# Shaping a nanobody against toxin HigB-2

The target, bacterial toxin HigB-2: MVIIETPIFTRRIQAVLADDEYRLLQDQLVQQPDAGKIIPGSGGLRKLRWSADGRGKRGGIRVIYYWFVSPEVILMLFAYPKNERDDLTTDQLKQLKKIVEGEFR

The starting nanobody, numbered sequentially along its chain: EVQLLESGGGEVQPGGSLRLSCAASGFTFNRYFLSWYRQAPGKQREWVSEIVADSFTFYAESVKGRFTISRDNAKNTLYLQMSSLRAEDTAVYYCAKDPLRYRGKGPAHWGQGTLVTVKP

The structures and binding changes described here are computed for each variant, not measured.

## CDR2 and the neighbouring loops

Would the R31S/V52K/D54Y variant be a stronger or a weaker candidate than the starting design? Weaker, by prediction. Beforehand, binder R31 rests on target G102, binder V52 meets target I99, and binder D54 forms a salt bridge with target K98. The variant cannot be placed reliably. Putting a charge beside I99 or removing the bridge could hurt, but these effects cannot be separated. We keep the starting design.

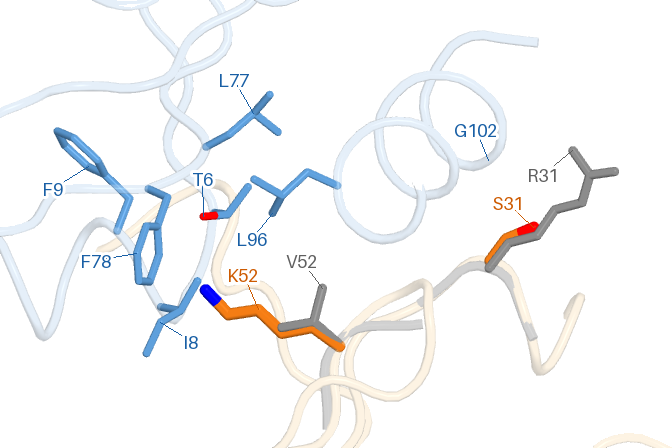
V52K and R31S, overlaid on the earlier pose near target I8, F78, L96 and G102, with old side chains gray, new ones orange and target residues blue. In every panel, a dashed line is a polar contact in that particular model; the text goes by what most predictions agree on, which may be fewer bonds.

Would swapping in V52I/F58V/Y102R improve our candidate? Yes, an improvement is predicted. The larger isoleucine at binder position 52 keeps target I99 and also reaches target I8. Binder position 58 keeps I8 but loses target F78, while binder position 102 keeps target V2 and loses I4. Nonpolar packing around I8 may be better, though no single substitution can take the credit. All three carry forward.

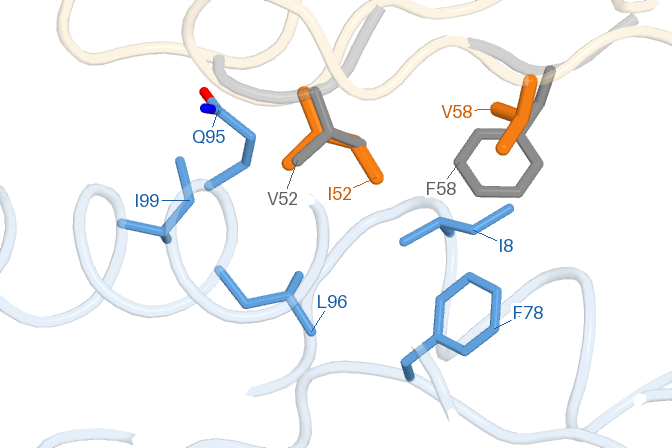
V52I and F58V with target I8, F78, Q95, L96 and I99.

Is V58I/R103L/G104H an improvement over the best design so far? No, predicted binding takes a large step backward. Before the change, binder V58 sits against target I8, binder R103 only grazes target E5, and binder G104 has no lasting partner. With no trustworthy placement for the variant, the cause remains unclear, and we discard all three substitutions.

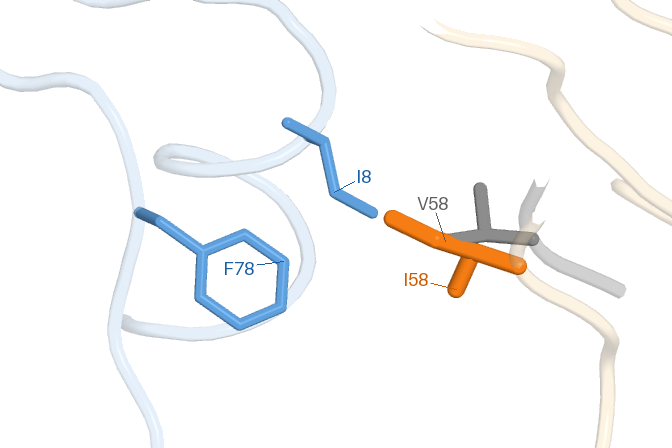
V58I beside target I8 and F78.

## Around target P7 and R11

Does F33V improve complementarity at the interface? No, modelled binding worsens. The binder's F33 ring, in CDR1, spans target T6, P7 and I99, whereas valine just brushes I99. Contacts appear elsewhere, including a salt bridge from binder R31 to target E101, but they apparently cannot replace the ring's broad coverage. F33 stays.

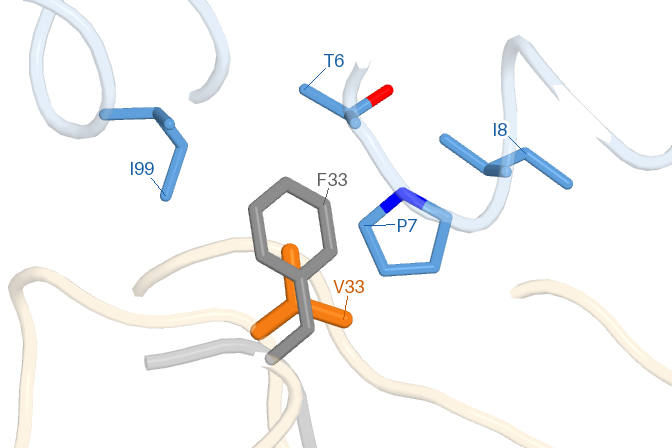
F33V with target T6, P7, I8 and I99.

Is binding impaired by D98E? Not at all; it is predicted to be enhanced. Either acid at this CDR3 position lies against target P7 and pairs with target R11. With glutamate, the binder's framework also gains a hydrogen bond from Y37 to target R11 and packing between W47 and target I8. The extra methylene may preserve the salt bridge while letting neighbours settle closer. We adopt E98.

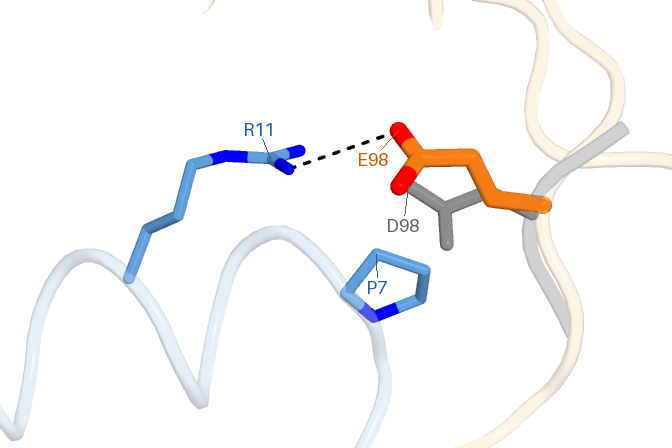
D98E beside target P7 and R11.

## Along the target's C-terminal helix

Is the nanobody a worse binder after A53L? Yes, it is expected to bind worse. The binder's alanine nestles against target Q95 and K98, and leucine additionally reaches target I99. However, binder D54 loses its salt bridge to K98, and binder S55 loses its backbone hydrogen bond to Q95. The added bulk probably displaces these polar neighbours, so alanine stays.

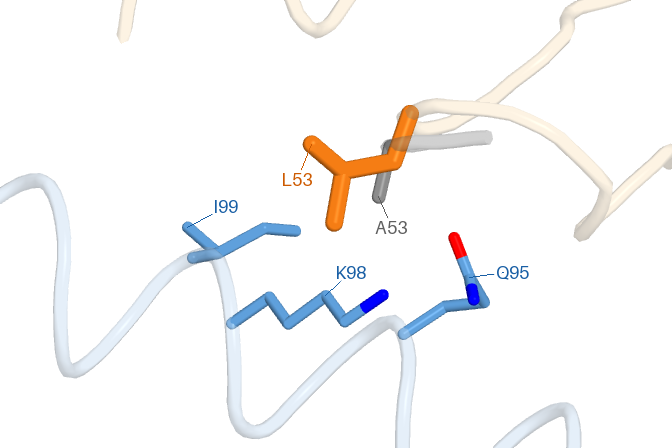
A53L with target Q95, K98 and I99.

Would R31A/A53V/R103G make a stronger or a weaker candidate? Far weaker, the prediction suggests. In the best design so far, binder R31 lies near target R105, binder A53 meets the helix, and binder R103 has no consistent contact. Crowding at position 53 would agree with the leucine result, but this design has no dependable pose and its substitutions are entangled. None is kept.

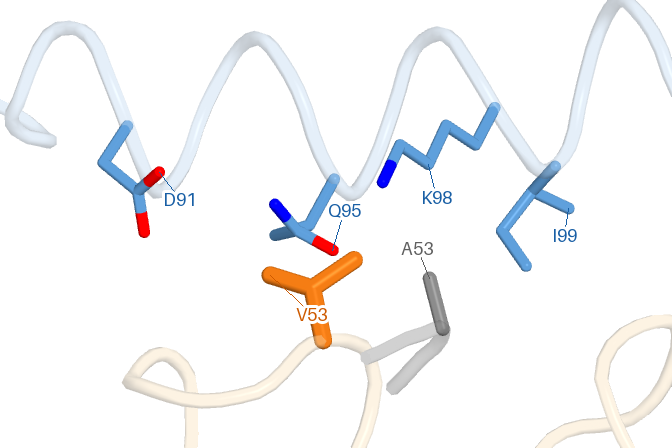
A53V, overlaid on the earlier pose, with target D91, Q95, K98 and I99.

## The edges of CDR1 and CDR3

Would switching to Y32L improve our candidate? No, it is a lateral change in predicted binding. Binder Y32 only skims target E103, and leucine finds no steady partner, so there seems to be little to lose. We continue with tyrosine.

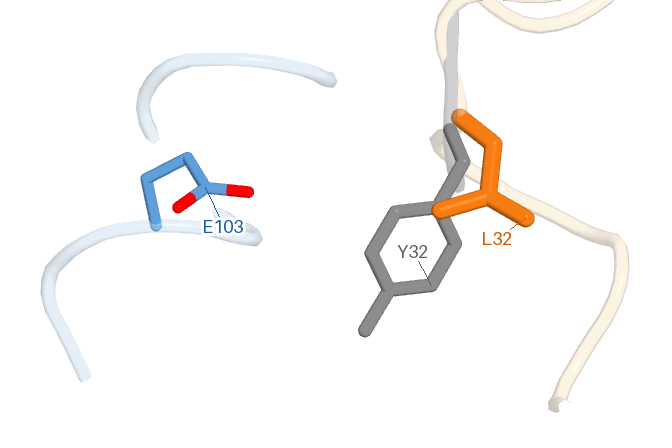
Y32L near target E103.

Is R102K an improvement over the best design so far? No, it is computed to be on par. The binder's arginine lightly touches target V2 and I3, while lysine rests against V2. Both are long, flexible and positive, which may make them interchangeable here. Arginine remains.

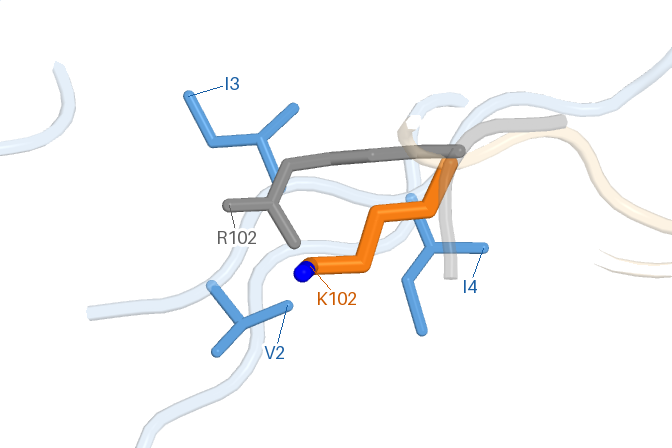
R102K with target V2, I3 and I4.

Does P99E improve the fit to the target? Yes, predicted binding improves. Proline and glutamate at this binder position both make only glancing contact with target P7, so the contacts do not explain the gain. Altered loop flexibility or charge might contribute. E99 carries forward.

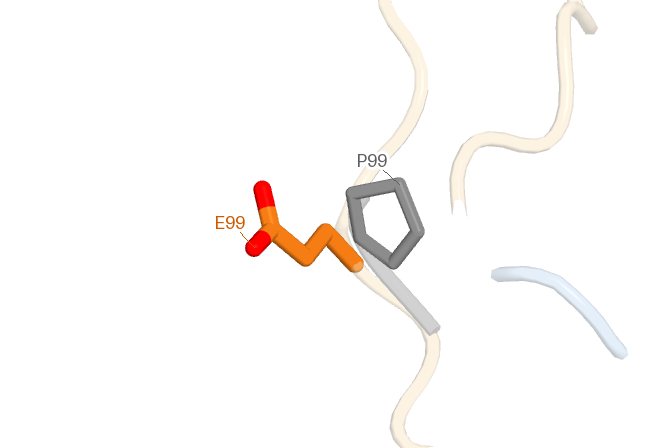
P99E in the binder, with no target residue close enough to draw.

## Where CDR2 and CDR1 meet the helices

Is binding impaired by A53L now that the binder carries E99? Yes, severely, according to the prediction. Leucine again adds target I99 to alanine's contacts with Q95 and K98, and binder S55 again loses its backbone hydrogen bond to Q95. The repetition suggests that close approach to the helix matters more than extra nonpolar surface. We retain A53.

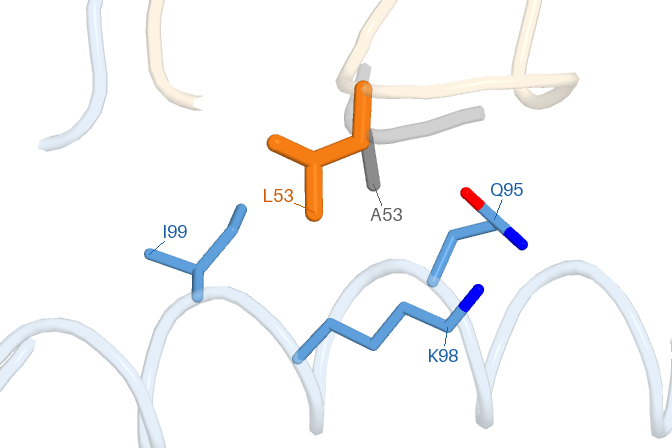
A53L alongside target Q95, K98 and I99.

Is the nanobody a worse binder after V58F? Yes, it binds worse as modelled. In this background, both valine and the original phenylalanine contact target I8 and F78. The ring thus gains no new partner, while binder S55 loses a hydrogen bond to target Q95, perhaps because CDR2 shifts to accommodate the bulk. Valine stays.

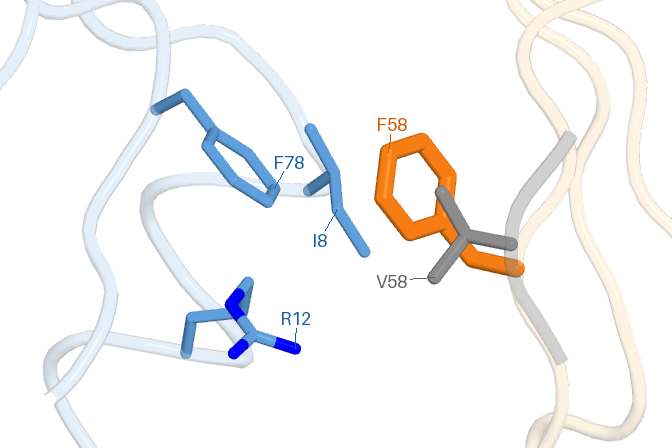
V58F with target I8, R12 and F78.

Would R31A alone make a stronger or a weaker candidate? Stronger, it seems from the prediction. Binder R31 holds a positive charge near the similarly charged target R105. Alanine has no lasting contact of its own, but binder Y32 now settles against target I99 and G102. Relief of repulsion is a plausible reason, and we adopt A31. This also points to the other substitutions as the trouble in R31A/A53V/R103G, although that design lacks E99.

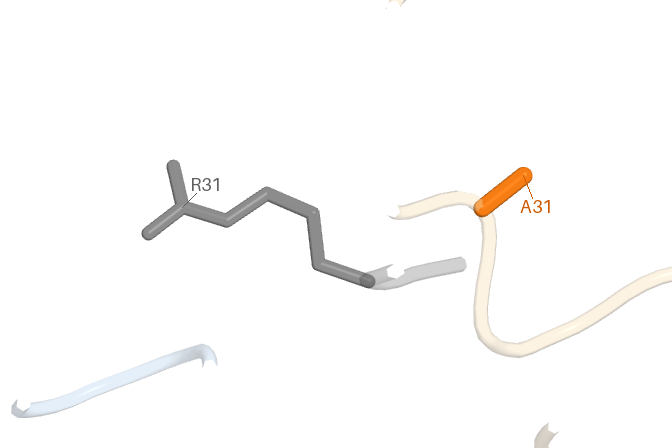
R31A, with the old binder overlaid on the new pose and no target residue close enough to draw.

Would swapping in D54L improve our candidate? No, a large setback is predicted. Binder D54 makes a backbone hydrogen bond to target Q95 and a salt bridge with target K98, and the leucine variant cannot be positioned with confidence. Leucine has a similar branched shape but no charge, suggesting that the pairing with K98 matters. We keep aspartate.

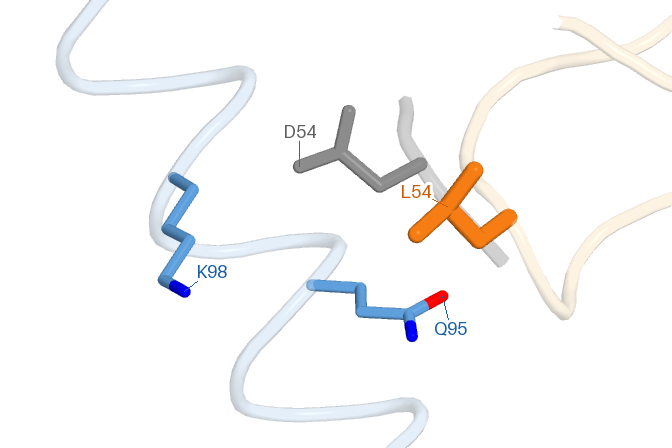
D54L beside target Q95 and K98.

Is A53D an improvement over the best design so far? No, it is a long step backward in computed binding. Aspartate keeps alanine's packing against target Q95 and adds a hydrogen bond to it, but loses target K98 despite their opposite charges. The binder's CDR1 gains contacts with target F104 and R105, while binder Y32 leaves target I99 and G102 and binder W47 leaves target I8. A larger residue here seems to shift the binder, so alanine stays.

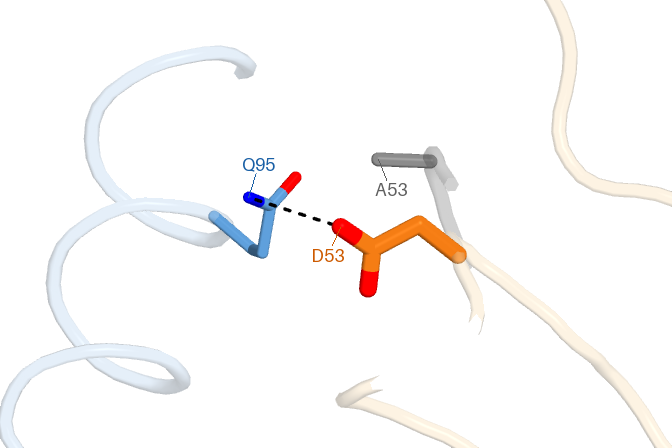
A53D near target Q95, with the old binder overlaid on the new pose.

Does Y32Q improve complementarity? No, predicted binding is about unchanged. Glutamine gives up the binder tyrosine's packing against target I99 and G102. Meanwhile, binder R101 trades its backbone hydrogen bond with target E5 for contact with target I4 and a salt bridge with target E103. These changes may offset one another, and we keep Y32.

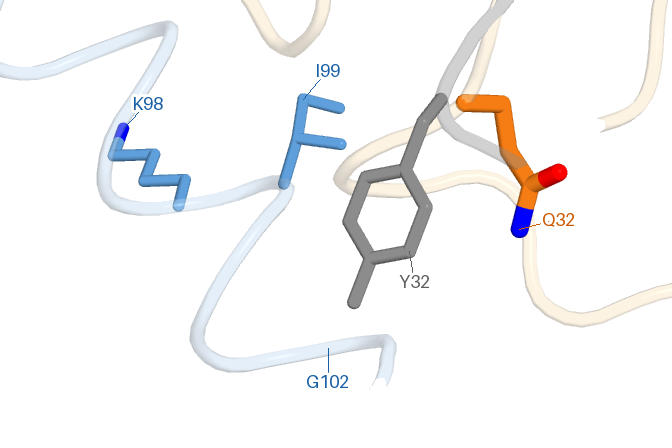
Y32Q with target K98, I99 and G102.

## The interface as a whole

The best design overall carries R31A/V52I/F58V/D98E/P99E/Y102R. Its interface is modelled with confidence, and it is predicted to bind far better than the start.

Its sequence: EVQLLESGGGEVQPGGSLRLSCAASGFTFNAYFLSWYRQAPGKQREWVSEIIADSFTVYAESVKGRFTISRDNAKNTLYLQMSSLRAEDTAVYYCAKEELRRRGKGPAHWGQGTLVTVKP

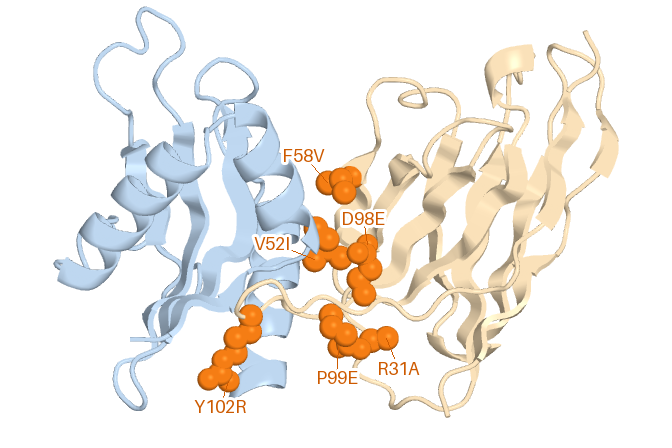
The final complex, with the target pale blue, the binder pale orange and side chains that differ from the start as orange spheres.

The predictions favor a nonpolar centre flanked by charge pairs. Binder position 33 does better with a broad ring across target T6, P7 and I99, and position 58 with a compact valine against target I8 and F78. Binder W47, I52, F56 and L100 complete the packing, and binder R101 joins backbones with target E5, though none of these is tested alone.

For the charge pairs, the predictions favor aspartate at binder position 54 facing target K98, and glutamate at 98 joining binder E50 and Y37 around target R11. They also prefer glutamate to proline at binder position 99, while positions 32 and 102 tolerate the single substitutions tried. They argue against shrinking binder F33, removing the acid at 54, placing arginine at 31 near target R105, or enlarging A53, where a small side chain appears to let CDR2 lie close against the helix.